Q: The target is Centrosomal protein 112, with this sequence: MRPLRDTGPSVPKENMALQDELETRSHQVRSAEKKLHHKELEAQEQIMYIRQEYETKFKGLMPASLRQELEDTISSLKSQVNFLQKRASILQEELTTYQSRR

The binder starts as: MARELEELLREVDELLEELGAKFRELVRLHRAIKALSRELKKKHKKKHKKHKIRAEIARIYAAAQAVKAEIIALIEQVRELIERIEERMRRL

Predicted complex (target, then binder):
Amino acid sequence: MRPLRDTGPSVPKENMALQDELETRSHQVRSAEKKLHHKELEAQEQIMYIRQEYETKFKGLMPASLRQELEDTISSLKSQVNFLQKRASILQEELTTYQSRR
Amino acid sequence: MARELEELLREVDELLEELGAKFRELVRLHRAIKALSRELKKKHKKKHKKHKIRAEIARIYAAAQAVKAEIIALIEQVRELIERIEERMRRL
């Protein structure tokens, strides 16, 4: 004898299918909630690692050293950007010349 | 073929505009760190206020690293497009 069975009417077949559908959707919702929670934890962990990296550098470096690191980075990236802009400009001029000669 | 090259060059120009905007953001974050570093040099500031300033520098440094990564990715995309354009131009 199962504890869920009593002397009342049997659950109709349609009600059993609806209960199965609700349980499936409830599982899907819980699964999605777990995935979202895991992504949130991963983001928090990534932020923590970035903060720990900075705190390590800050304790071993003065704020002036951090400024110099960024300044050097900016100078390097500016040179790369200027080079790409020049290459693009040359290609535009070459295309214009090619089109005018046709 | 020339229309295709014009479209590729337009895409390069669009990426260079985005790259310029990200570069200006990196410069802005650098200036913010510079200003906060000057605040740390003031001798009369209390210990808990200096801790708050260091925490803000940490947040801005993290943001600067993220912007740097975006700039590097954009540089690679522009370089790839330029190489494609150069290859197509050689076939003319």

A: Every structure and outcome here comes from a computer prediction of the interface, not from a measurement.

Q: What does the first step, M89L in the binder, do?

A: The design is predicted to bind far worse. M89, on the binder's second helix, lies against the target's E94 and L95. Branched leucine may fit there less easily than flexible methionine, but the variant cannot be placed reliably, so its contacts are unknown. The start remains the running best.

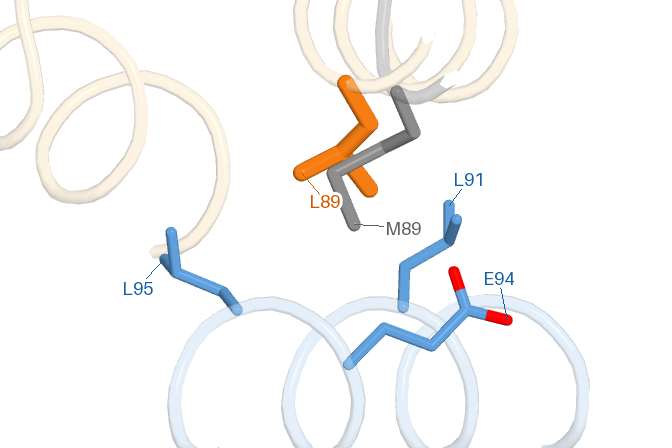
M89L beside target L91, E94 and L95, with the old side chain gray, the new one orange and target residues blue. Each close-up shows one of several predicted models, with close polar atoms joined by dashes; only those that persist from model to model count as bonds in the text.

Q: How about H30G with L92V?

A: Predicted affinity is lower, and both are dropped. H30, on the first helix, meets target R67, L70, E71 and I74, whereas glycine only grazes R67 and L70. At the binder's tail, valine keeps leucine's contact with target Y98. Glycine may leave a gap or loosen the helix, though neither swap is isolated.

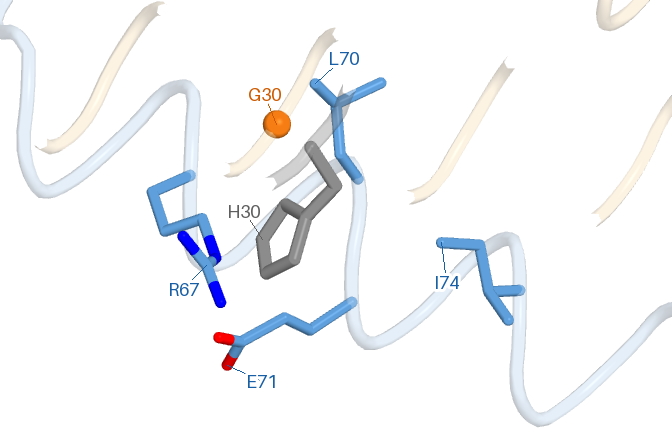
H30G with target R67, L70, E71 and I74.

Q: And Y61I with R79Y?

A: This is expected to be a much weaker binder, so the running best stands. On the second helix, Y61 rests against target L66, while R79 skims target Q80, L84 and R87. One site loses an aromatic ring and the other a positive charge, but without a dependable model of the complex, the cause stays open.

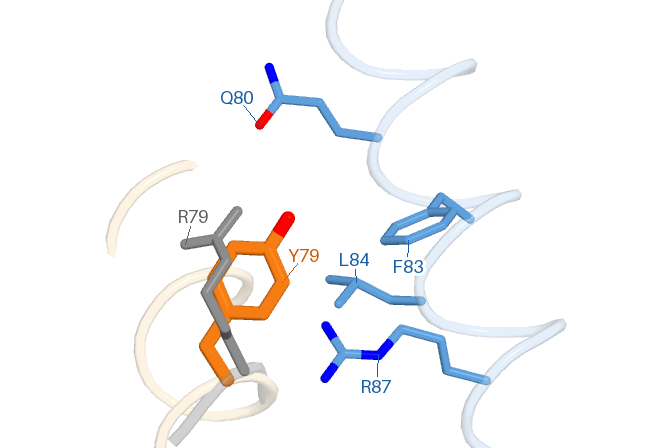
R79Y laid onto the earlier design's pose, with target Q80, F83, L84 and R87.

Q: What comes of L5Q and L40M?

A: Predicted binding is reduced, and neither stays. Binder L5 touches target L95, and binder L40 just reaches target P63. Polar glutamine is plausibly a poorer partner for a leucine, although the variant's placement is too uncertain to show it.

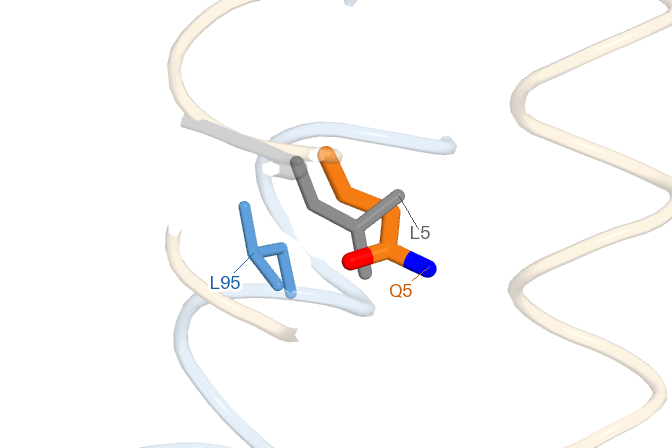
L5Q next to target L95.

Q: What about Y61W with L92N?

A: The modelled interface deteriorates, so the pair is discarded. Binder Y61 and L92 originally contact target L66 and Y98, respectively. Tryptophan needs more room and asparagine offers less nonpolar surface. Either could matter, and where they settle is unclear.

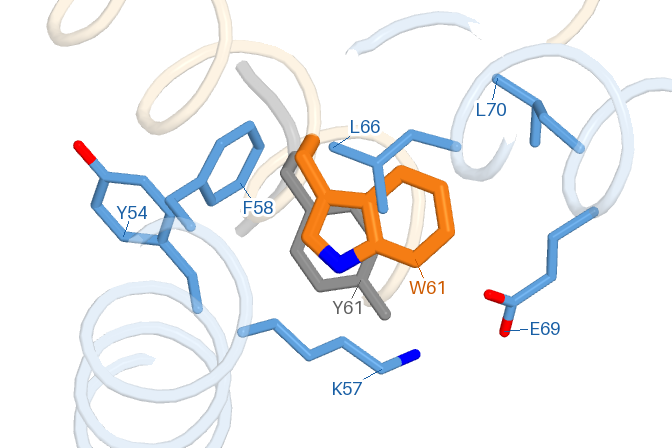
Y61W among target Y54, K57, F58, L66, E69 and L70.

Q: How do L16V and L92F fare?

A: Predicted affinity is far lower, leaving the running best as it is. L16, on the first helix, leans on target Q85, and L92 on target Y98. No trustworthy arrangement emerges for the variant. Valine's shorter reach and weaker liking for helices are possible causes, as is the bulkier tail.

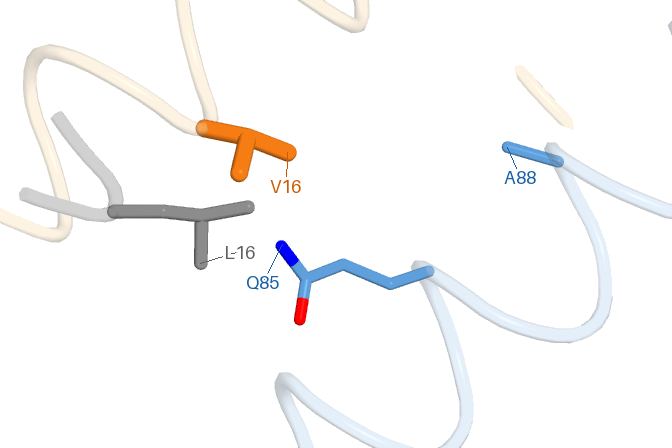
L16V with target Q85 and A88.

Q: And L16K together with K34M?

A: That design is also predicted to bind far worse and is set aside. It puts a charge where binder L16 meets target Q85, and removes one where binder K34 meets target R67. The new contacts cannot be read with confidence, but this step and the previous one suggest that position 16 prefers a sizeable hydrophobic group.

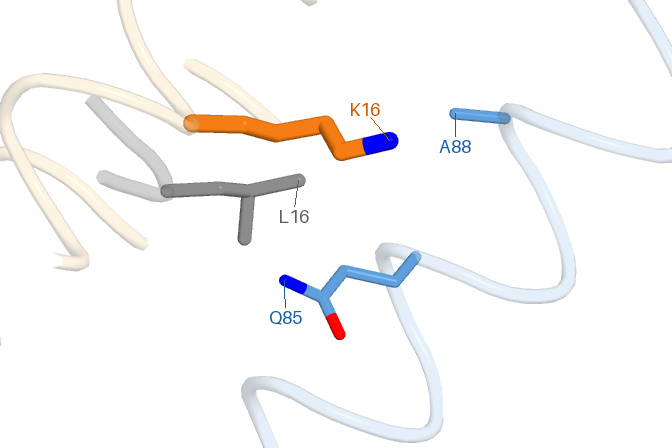
L16K with target Q85 and A88.

Q: What happens with L9F and R54L?

A: A weaker binder is expected, so neither is kept. Binder L9 nestles among target L91, Q92 and L95, while binder R54 only brushes the target's Y54. The variant has no reliable binding position, so the contacts cannot say whether the added ring or the lost charge is responsible.

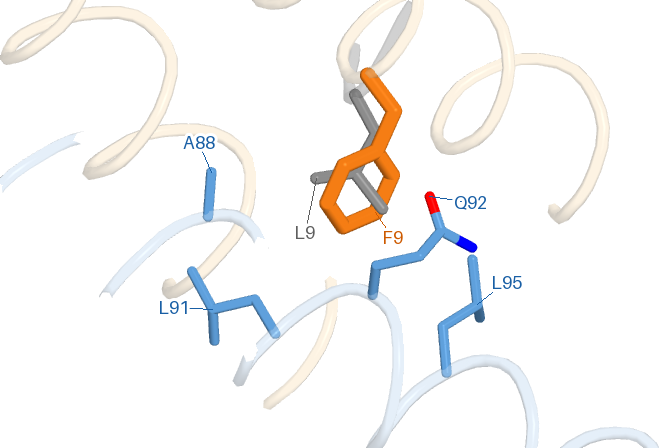
L9F amid target A88, L91, Q92 and L95.

Q: What does V12W do alone?

A: Predicted binding is sharply reduced, and valine stays. V12, on the first helix, makes only glancing contact with target A88. That need not mean there is room to spare: tryptophan probably crowds the helices, though its actual placement is unresolved.

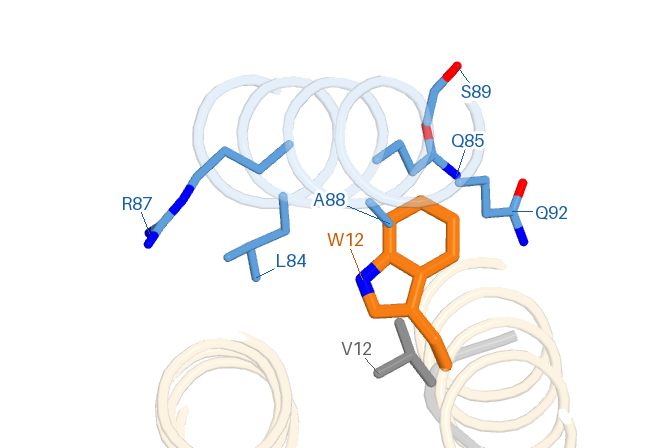
V12W laid onto the earlier design's pose, with target L84, Q85, R87, A88, S89 and Q92.

Q: And H30S alone?

A: The design is predicted to bind better and becomes the running best. Histidine touches target R67, L70, E71 and I74, while serine keeps just L70. Elsewhere, binder F23, I57 and Y61 gain contacts with target V81, P63 and L70, respectively, as binder L19, A58 and I75 lose theirs with target V81, Y54 and Q80. A small side chain may let the helices settle differently without being as flexible as glycine.

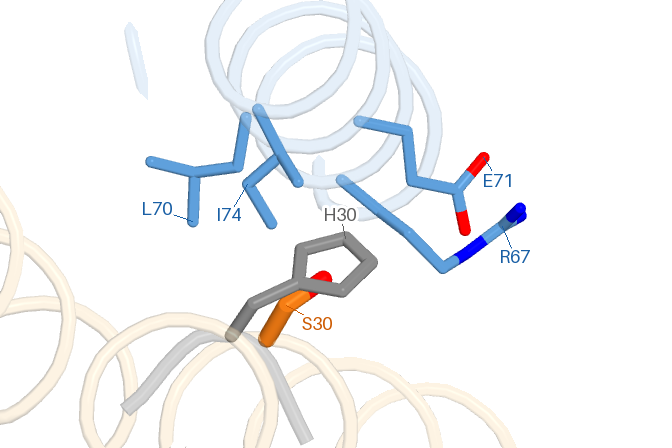
H30S with target R67, L70, E71 and I74.

Q: Building on that, what do H51A and A58V do?

A: Predicted affinity is higher, and both join the running best. On the second helix, alanine gives up H51's faint contact with target Y54. Position 58 goes from grazing target L61 to sitting against Y54, and binder A62 picks up target I50. Valine's extra nonpolar surface should suit the tyrosine ring, but the credit belongs to the pair.

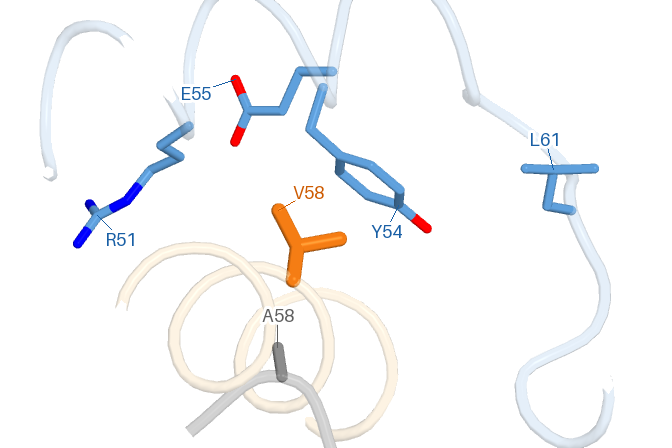
A58V near target R51, Y54, E55 and L61.

Q: What about L5I with I82Y?

A: Predicted binding is essentially unchanged, so neither is adopted. Binder position 5 touches target L95 either way. Tyrosine at 82 keeps isoleucine's contacts with target L84 and R87, adds A88 and L91, and hydrogen bonds to the backbone of L84 and A88. However, binder F23 loses target V81, and binder I75 trades target L77 and V81 for Q80 and L84. The gains and losses may cancel.

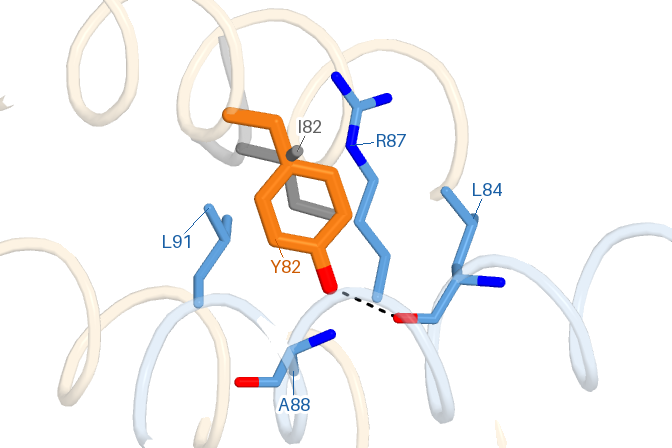
I82Y with target L84, R87, A88 and L91.

Q: How does the step with L16F and K34G turn out?

A: The modelled interface improves, giving a new running best. Where leucine meets only target Q85, phenylalanine spreads over target V81, L84, Q85 and A88, a largely nonpolar patch suited to a ring. Glycine at 34 nearly abandons target R67, perhaps easing repulsion between positive charges, although binder R38 now approaches that arginine. Binder S30 also gains a hydrogen bond to target E71. The ring is an appealing explanation, but either swap could contribute.

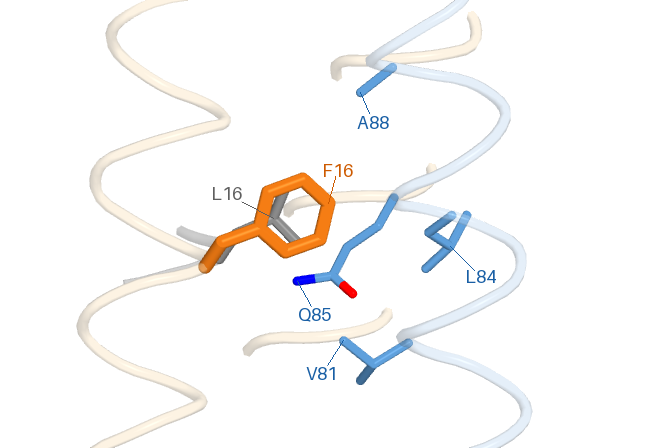
L16F against target V81, L84, Q85 and A88.

Q: What follows from G34E and Y61K?

A: The result is expected to be a weaker binder, and both are left behind. Glutamate turns glycine's light touch on target R67 into a salt bridge. But binder Y61 contacts target L66, E69 and L70 and hydrogen bonds to E69, while lysine retains only L66. Losing the tyrosine may outweigh the new charge pair.

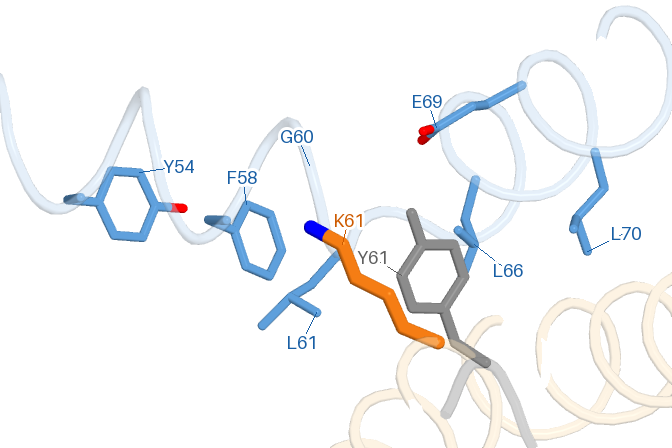
Y61K among target Y54, F58, G60, L61, L66, E69 and L70.

Q: And S37I?

A: Predicted affinity is about the same, so serine remains. S37, on the first helix, is only just in reach of target P63 and A64, while isoleucine makes fuller contact with P63 and R67. Target L70 gains binder L26 as a partner but loses Y61. Extra nonpolar surface here seems to bring no net benefit.

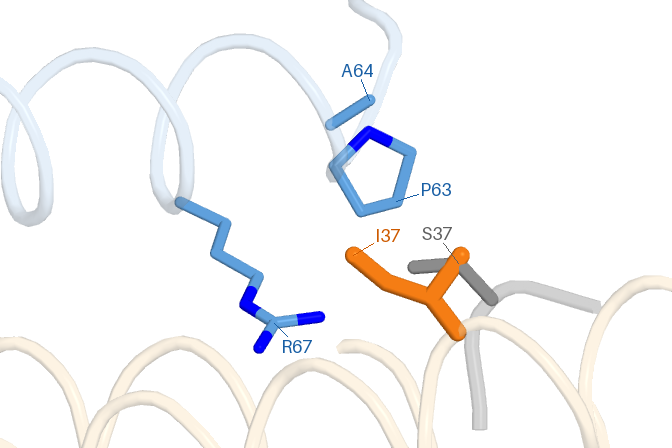
S37I beside target P63, A64 and R67.

Q: What does R84E do?

A: It leaves predicted binding much as it is and is not kept. Neither side chain at binder position 84 holds a lasting contact with the target, which probably explains why reversing the charge matters little. Binder S37 gains a contact with target P63, to no evident effect.

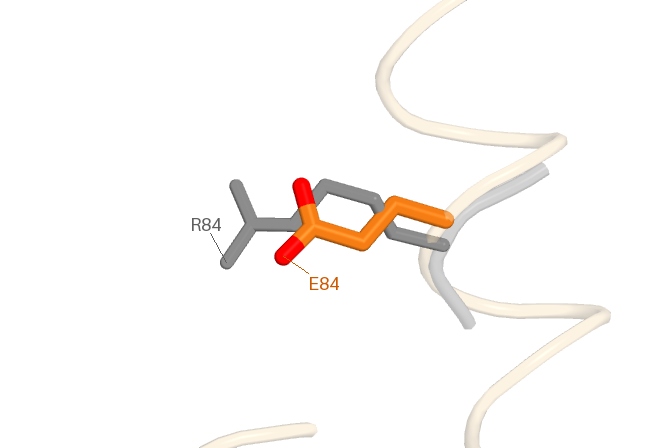
R84E, with no target residue near enough to draw.

Q: What about L9F, this time with L29F?

A: The modelled interface is about as good as before, and the running best holds. F9 keeps leucine's contacts with target L91 and Q92 and adds L95, while position 29 goes from no regular contact to brushing target L70. Meanwhile binder F16, V27 and Y61 lose their packing against target A88, I74 and E69, respectively. Phenylalanine at 9 thus appears tolerable in this setting.

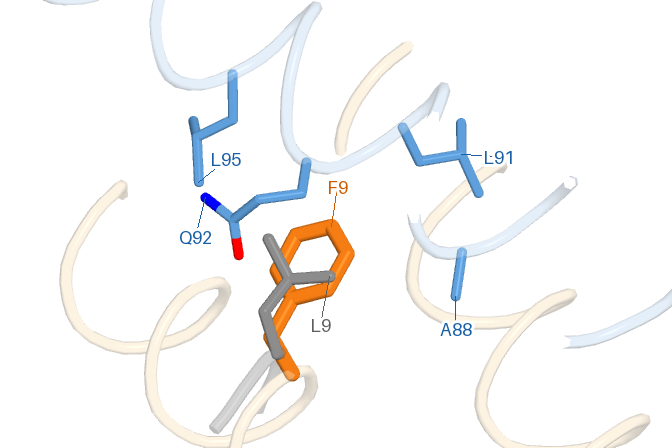
L9F with target A88, L91, Q92 and L95.

Q: And K50H?

A: Predicted binding is effectively unchanged, and the swap is not carried forward. Neither lysine nor histidine at this second-helix position engages the target consistently.

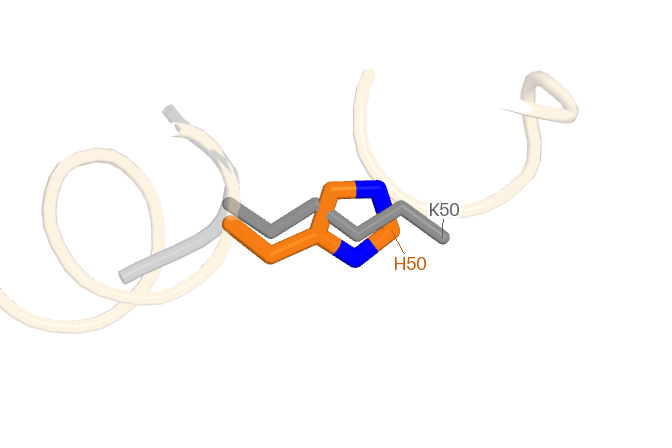
K50H with the old binder laid onto the new pose and no target residue near enough to draw.

Q: Which design is best overall?

A: The one carrying L16F, H30S, K34G, H51A and A58V. It is predicted to bind far better than the start, and its interface is modelled with confidence. Its sequence is: MARELEELLREVDELFEELGAKFRELVRLSRAIGALSRELKKKHKKKHKKAKIRAEIVRIYAAAQAVKAEIIALIEQVRELIERIEERMRRL

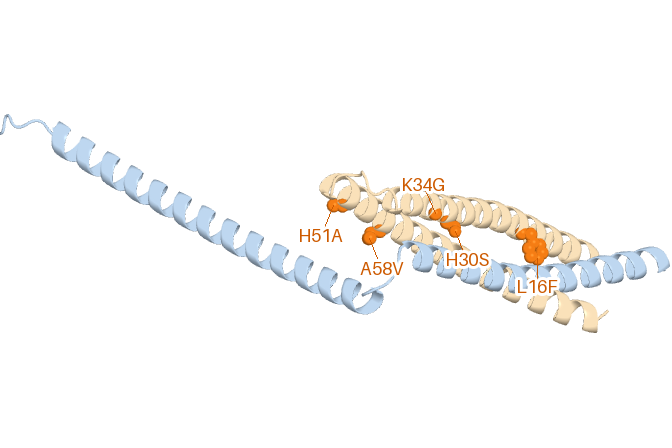
The final complex, with the target pale blue, the binder pale orange and side chains that differ from the start as orange spheres.

Q: So what does this target want from a binder?

A: The predictions favor a long hydrophobic face laid along the target's helical stripe of L66, L70, I74, L77, V81, L84, L91 and L95. The binder supplies L5, L9, F16, L19, F23, L26 and V27 from its first helix, and Y61, A64, I71, I75, V78, I82, I85 and M89 from its second. Polar links line the edges: binder E6 to target Q99, R79 to target Q80, and E86 in a salt bridge with target R87.

The clearest predicted preferences, from single swaps, are serine over histidine at binder position 30, methionine over leucine at 89, and valine over bulky tryptophan at 12. In the final model, that small polar S30 hydrogen bonds to target R67 and E71. Paired swaps more tentatively favor an aromatic ring at 16, tyrosine at 61 and a nonpolar side chain at 5. Valine at 58 also arrives in a favorable pair, though its contact with target Y54 does not persist in the final model.

With the same caution about pairs, the predictions argue against a short or charged residue at 16, glycine at 30, and replacing Y61. They favor adding contacts while preserving the existing packing, since a new salt bridge or hydrogen bond brings no computed gain when key contacts elsewhere give way.